Q: The target is a plasmid stabilization protein from Campylobacterales, or possibly one domain of it: MNIIFEPLFKQQLLNILDYIAKDKKSASIKFKNELQFKISQLKTHPNIYRKSLYFDDENIRDLIYDGYTIIYEIQINSVHILDIFKWQYK

The starting minibinder is: SRREKLARLEVLSQRADELMAQINRAQALAARSSGRDAERLARQIFSLRKQYFSVRREYRRIKQQL

The two are predicted to dock like this:
Amino acid sequence: MNIIFEPLFKQQLLNILDYIAKDKKSASIKFKNELQFKISQLKTHPNIYRKSLYFDDENIRDLIYDGYTIIYEIQINSVHILDIFKWQYK
Amino acid sequence: SRREKLARLEVLSQRADELMAQINRAQALAARSSGRDAERLARQIFSLRKQYFSVRREYRRIKQQL
Repeated sequence: MNIIFEPLFKQQLLNILDYIAKDKKSASIKFKNELQFKISQLKTHPNIYRKSLYFDDENIRDLIYDGYTIIYEIQINSVHILDIFKWQYK
Repeated sequence: SRREKLARLEVLSQRADELMAQINRAQALAARSSGRDAERLARQIFSLRKQYFSVRREYRRIKQQL
């Protein structure tokens, strides 16, 4: 099962890593590495997280890490990493 | 037909690019805003994200049919 990163996820992740790095570069590196590890586990355990709060679709799931929400979608042969954000306003 | 699907993918790709630009602009404005303006922008950004997801999901569904 392949992990495919959507353009929005890549852009938003870079923004978040830059934001964290302004405070402490090592914290940004740790965030990236730990997030990459958690995302890599979706190759073998794509159903490990709950159905997304944002979509009425059993194949769209929310991975929560360090207060951030990573939305991903399970396909037949791939997992698509759609977005990352920290929900602060509703 | 294949031609119709390819034309539809191009339209969806353009719409996705436009939505991403709108998200970026709204995020930049929200960073300089507070109170009611920041709250309104946060709701707008969430709506734009959902529109982006819908467009990208349709794009992938059609692409898989090729």

A: Every structure and binding outcome here comes from prediction, not measurement.

Q: What's the verdict on the binder mutations p.Ala42Gly and p.Arg57Gln together? Ala42 grazes target Trp87, while Arg57 forms a salt bridge with target Asp57 and touches Ile60.

A: Indifferent: no real change in predicted binding, so the starting design stays. Gly42 has no steady contact and Gln57 only brushes its former partners, suggesting that this salt bridge is dispensable here.

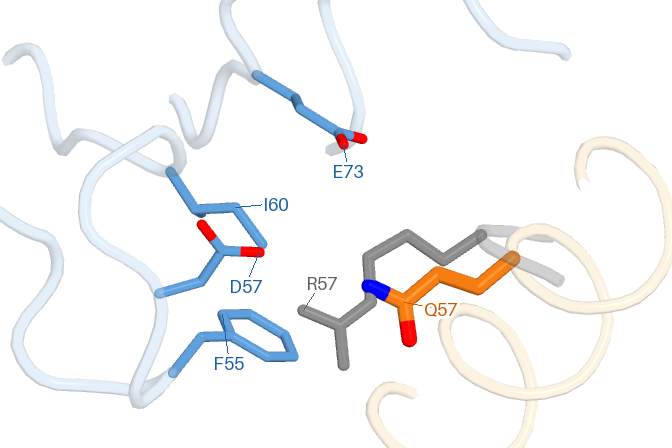
The p.Arg57Gln site, with the old side chain gray, the new one orange, and target Phe55, Asp57, Ile60 and Glu73 blue. The close-ups each come from a single predicted structure, whose polar contacts are dashed; the discussion ignores those that don't recur across predictions.

Q: Would you expect p.Arg49Asn with p.Arg60Thr to loosen the hold? Arg49 hydrogen-bonds to target Gln12 and pairs with Asp83; Arg60 pairs with target Glu6 and Glu73 and touches His80.

A: Yes, the predicted hold loosens greatly. The binder cannot be placed reliably, perhaps because two charged anchors disappear at once.

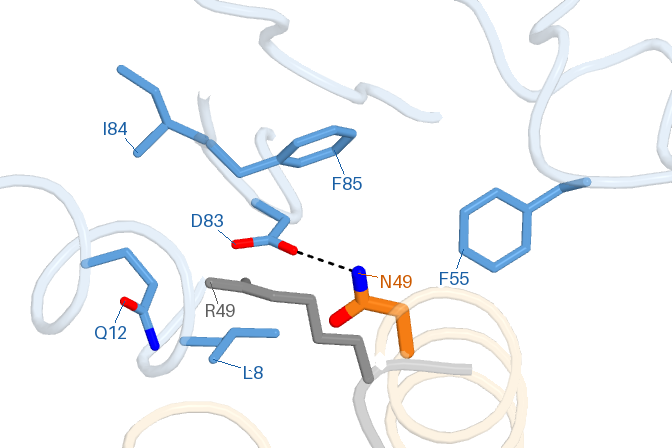
The p.Arg49Asn site, with target Leu8, Gln12 and Asp83.

Q: Is p.Asn24Lys with p.Arg56His an improvement? Asn24 hydrogen-bonds to target Gln11, and Arg56 forms a salt bridge with target Glu6.

A: No, it's a large predicted step backward. Lys24 merely rests against Gln11, and His56 hydrogen-bonds to Glu6. Either weakened polar link could be responsible.

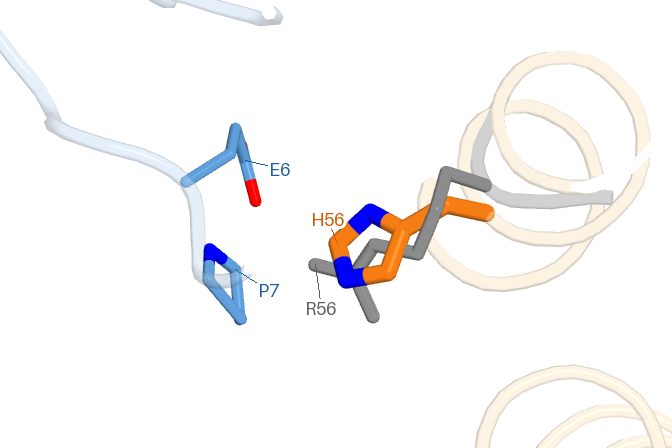
The p.Arg56His site, with target Glu6 and Pro7.

Q: What's the verdict on p.Arg60Glu, which reverses the charge facing target Glu6 and Glu73?

A: Unfavorable: weaker predicted binding. Glu60 finds no steady partner, probably because this acidic patch repels another carboxylate.

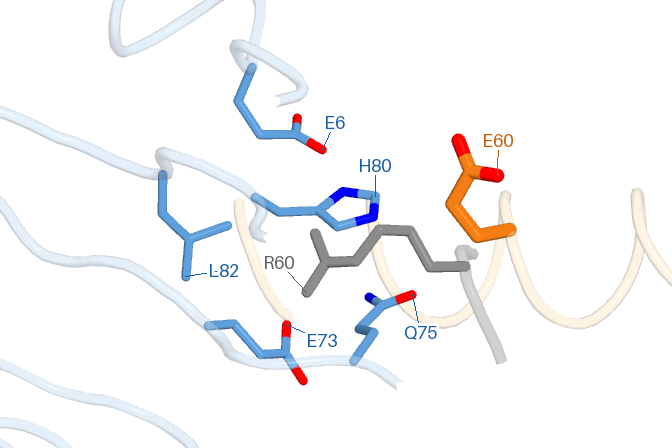
The p.Arg60Glu site, with target Glu6, Glu73 and His80.

Q: Would p.Arg49Tyr, replacing the partner of target Gln12 and Asp83, loosen the hold?

A: Yes, the modelled hold loosens. The binder shifts, with Tyr49 lying against target Tyr54, Phe85 and Trp87, and binder Met20 leaving target Pro7, Leu8 and Gln11. The aromatic contacts apparently cannot replace arginine's polar ones.

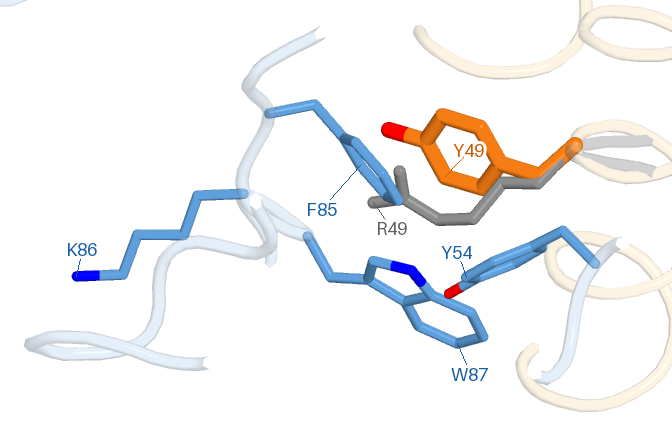
The p.Arg49Tyr site, with the old binder overlaid on the new pose beside target Tyr54, Phe85 and Trp87.

Q: Is p.Phe46Val an improvement? Phe46 sits against target Tyr54 and Trp87.

A: No, it's a predicted step backward. Val46 keeps only Trp87, and is probably too short to reach both rings.

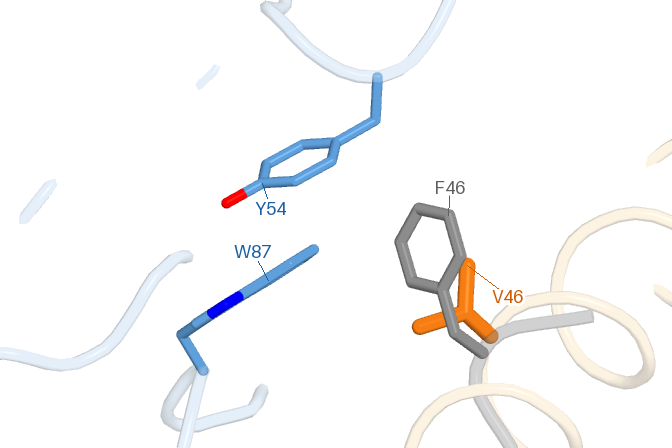
The p.Phe46Val site, with target Tyr54 and Trp87.

Q: What's the verdict on p.Phe53Leu? This ring in the binder's second helix touches target Phe55, Ile71 and Asp83.

A: Favorable: stronger predicted binding, making this mutant the best design so far. Leu53 nestles against target Leu8, Phe55 and Leu82, while binder Arg49 gains contact with target Leu8 and a hydrogen bond to the Ile84 backbone. The smaller hydrophobic side chain may fit better and let Arg49 settle.

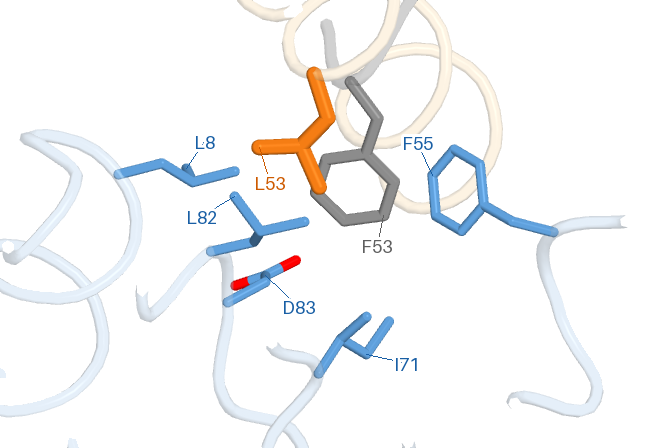
The p.Phe53Leu site, with target Leu8, Phe55, Ile71, Leu82 and Asp83.

Q: With Leu53 carried forward, would p.Phe46His loosen the hold? Phe46 now touches target Tyr54, Phe85 and Trp87.

A: Yes, it's expected to loosen. His46 retains only Tyr54, and binder Arg49 loses its new backbone bond. A smaller, more polar ring seems ill suited to this aromatic cluster.

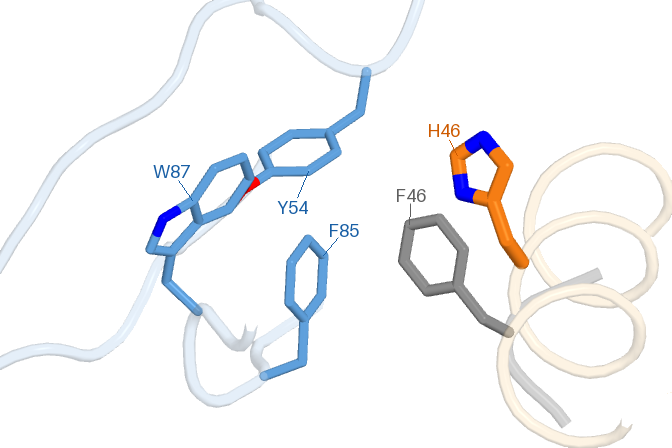
The p.Phe46His site, with target Tyr54, Phe85 and Trp87.

Q: Does p.Arg49Asn alone improve on the best design so far? Arg49 engages target Leu8, Gln12, Asp83 and the Ile84 backbone.

A: No, predicted binding falls sharply. Asn49 touches Leu8 and hydrogen-bonds to Asp83, but likely lacks the reach and charge to tie all those partners together.

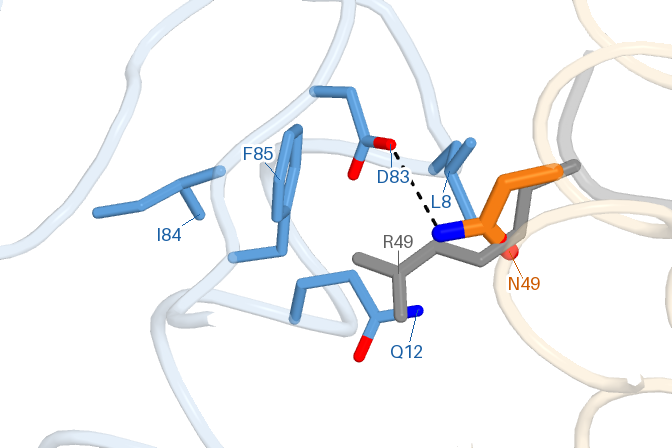
The p.Arg49Asn site, with target Leu8, Gln12, Asp83 and Ile84.

Q: What's the verdict on p.Leu53Phe with p.Gln64Ala? Leu53 contacts target Leu8, Phe55 and Leu82, and Gln64 hydrogen-bonds to target Gln75.

A: Unfavorable: weaker computed binding. Ala64 has no lasting contact, Phe53 trades target Leu8 for Ile71 and Asp83, and binder Arg49 loses its backbone bond. That fits the earlier preference for leucine, though Ala64 may contribute.

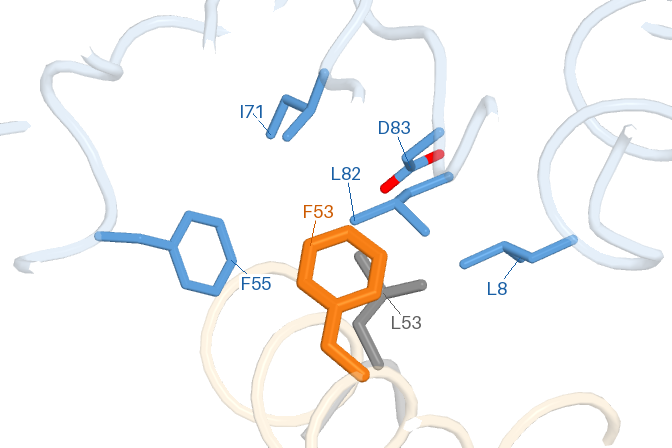
The p.Leu53Phe site, with target Leu8, Phe55, Ile71 and Leu82.

Q: Would p.Ala30Tyr with p.Ala42Glu loosen the hold? These alanines, in the first and second helices respectively, currently have no steady target contact.

A: No, the predicted hold tightens, and both mutations join Leu53 in the best design so far. Tyr30 meets target Tyr89, while Glu42 lies along target Trp87, Gln88 and Tyr89, hydrogen-bonding to the backbone of the latter two. The longer side chains probably extend the interface over this loop, though neither can be credited alone.

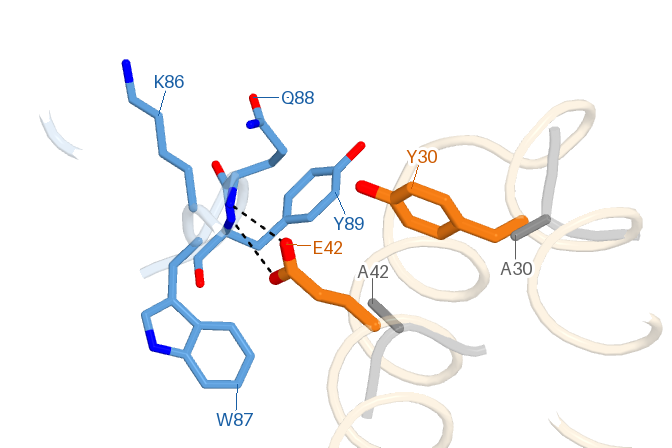
The p.Ala42Glu and p.Ala30Tyr sites, with target Trp87, Gln88 and Tyr89.

Q: Is p.Phe46Tyr with p.Arg60Glu an improvement on that? Phe46 touches target Tyr54, Ile71, Phe85 and Trp87, and Arg60 still pairs with target Glu6 and Glu73.

A: No, it's a large predicted setback. Tyr46 keeps only Tyr54 and Trp87, Glu60 sits near the like-charged Glu6, and several contacts with target Tyr89 vanish. Glu60 was already unfavorable alone, so the added hydroxyl's share is unclear.

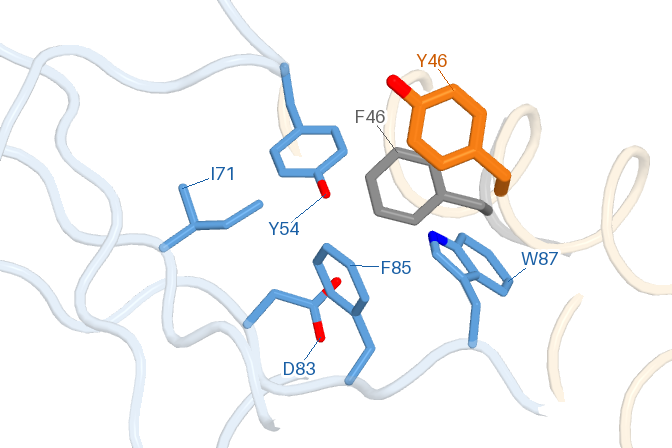
The p.Phe46Tyr site, with target Tyr54, Ile71, Phe85 and Trp87.

Q: What's the verdict on p.Arg43Gly with p.Lys50Tyr? Arg43 touches target Trp87 and hydrogen-bonds to the Tyr89 backbone; Lys50 touches target Phe55 and hydrogen-bonds to the Tyr54 backbone.

A: Unfavorable: weaker modelled binding. Gly43 makes no steady contact, Tyr50 keeps only Phe55, and binder Tyr30 and Ala38 leave target Tyr89. Losing either backbone bond could matter.

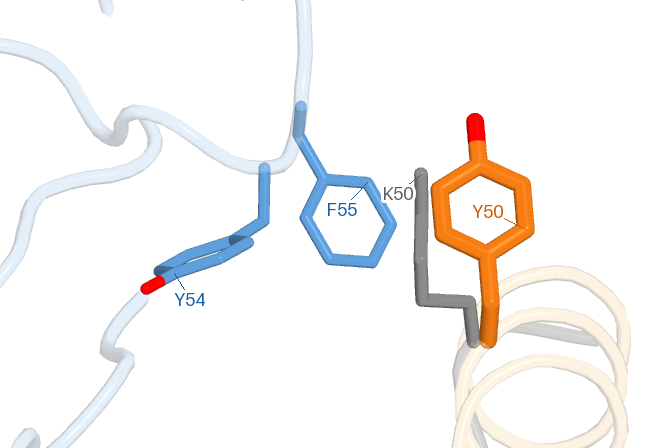
The p.Lys50Tyr site, with target Tyr54 and Phe55.

Q: Would p.Arg43Asp alone, replacing that partner of target Trp87 and Tyr89, loosen the hold?

A: Yes, it's predicted to loosen. Asp43 has no stable partner, binder Ala38 and Glu39 leave target Tyr89, and binder Glu42 loses its hydrogen bond to target Gln88. Arg43 may therefore steady the loop for its neighbors.

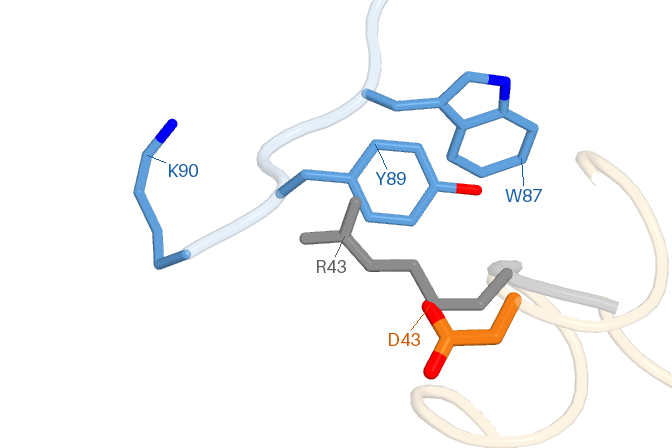
The p.Arg43Asp site, with target Trp87, Tyr89 and Lys90.

Q: Is p.Phe46Val an improvement now that Phe46 reaches target Ile71 and Phe85 as well as Tyr54 and Trp87?

A: No, it's a large step backward in predicted binding. Val46 again touches only Trp87, and binder Tyr30, Ala38 and Glu39 lose target Tyr89. The penalty exceeds the earlier one, possibly because the ring now also supports those loop contacts.

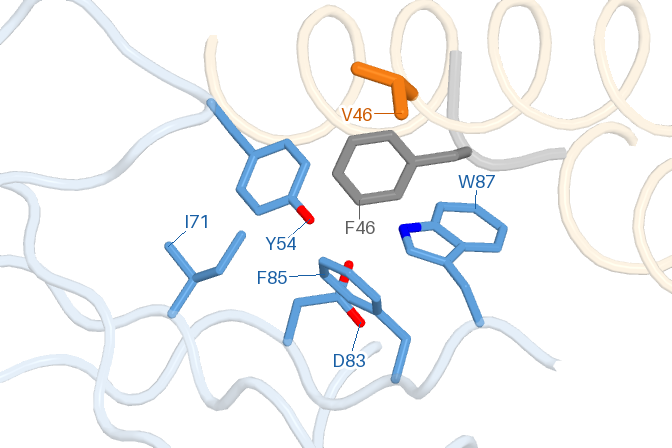
The p.Phe46Val site, with target Tyr54, Ile71, Phe85 and Trp87.

Q: What's the verdict on p.Asn24Phe with p.Arg43Lys? Asn24 hydrogen-bonds to target Gln11, and Arg43 holds target Trp87 and Tyr89.

A: Unfavorable: much weaker predicted binding. The binder shifts, with Phe24 against target Leu8, Gln11 and Gln12, and Lys43 lacking a steady partner. Binder Tyr30 trades target Tyr89 for hydrogen bonds with Gln88 and Lys90. Positive charge alone may not suffice at position 43, but Phe24 could also drive the loss.

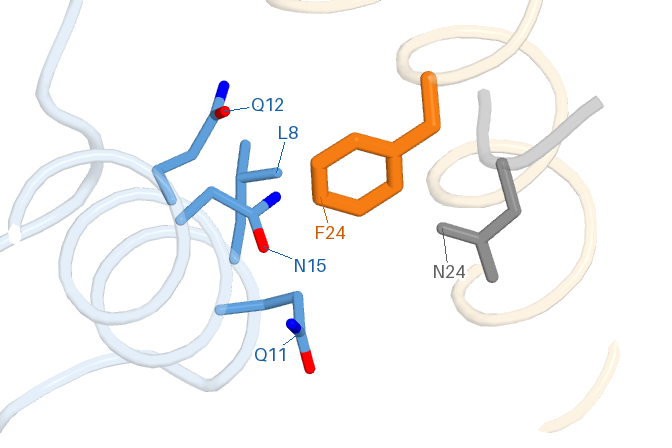
The p.Asn24Phe site, with target Leu8, Gln11, Gln12 and Asn15.

Q: Which design is best overall?

A: The mutant carrying p.Ala30Tyr, p.Ala42Glu and p.Phe53Leu, which has a confidently modelled interface and far better predicted binding than the start: SRREKLARLEVLSQRADELMAQINRAQALYARSSGRDAERLERQIFSLRKQYLSVRREYRRIKQQL

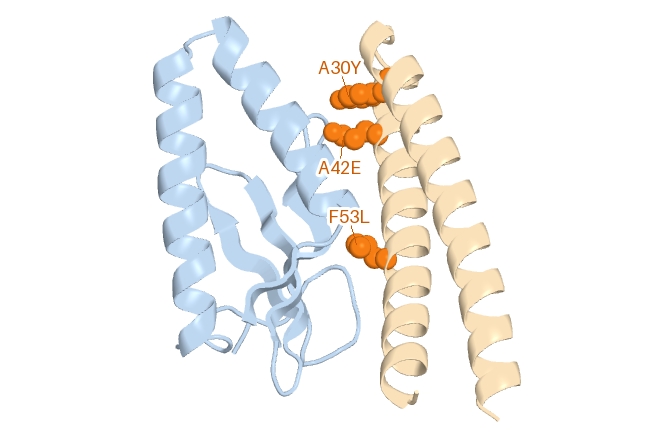
The final complex, with the target pale blue, the binder pale orange, and the changed side chains Tyr30, Glu42 and Leu53 as orange spheres.

Q: What does this target want from a binder?

A: The predictions favor an interface carried mainly by the binder's second helix. At its center, Phe46 fills the target's aromatic cluster of Tyr54, Phe85 and Trp87, while leucine suits position 53 better than phenylalanine. Long, positive side chains meet the target's acids: Arg49 at Asp83, and Arg60 at Glu6 and Glu73. Binder Asn24, Lys50 and Arg56 also look worth keeping for their polar links, although none is changed alone, whereas Arg57 seems more tolerant.

The predictions also favor gripping the target's Trp87 to Tyr89 loop with Arg43 and the pair Tyr30 and Glu42. They disfavor smaller or more polar residues at binder position 46, asparagine or tyrosine at 49, and negative charge at 43 or 60.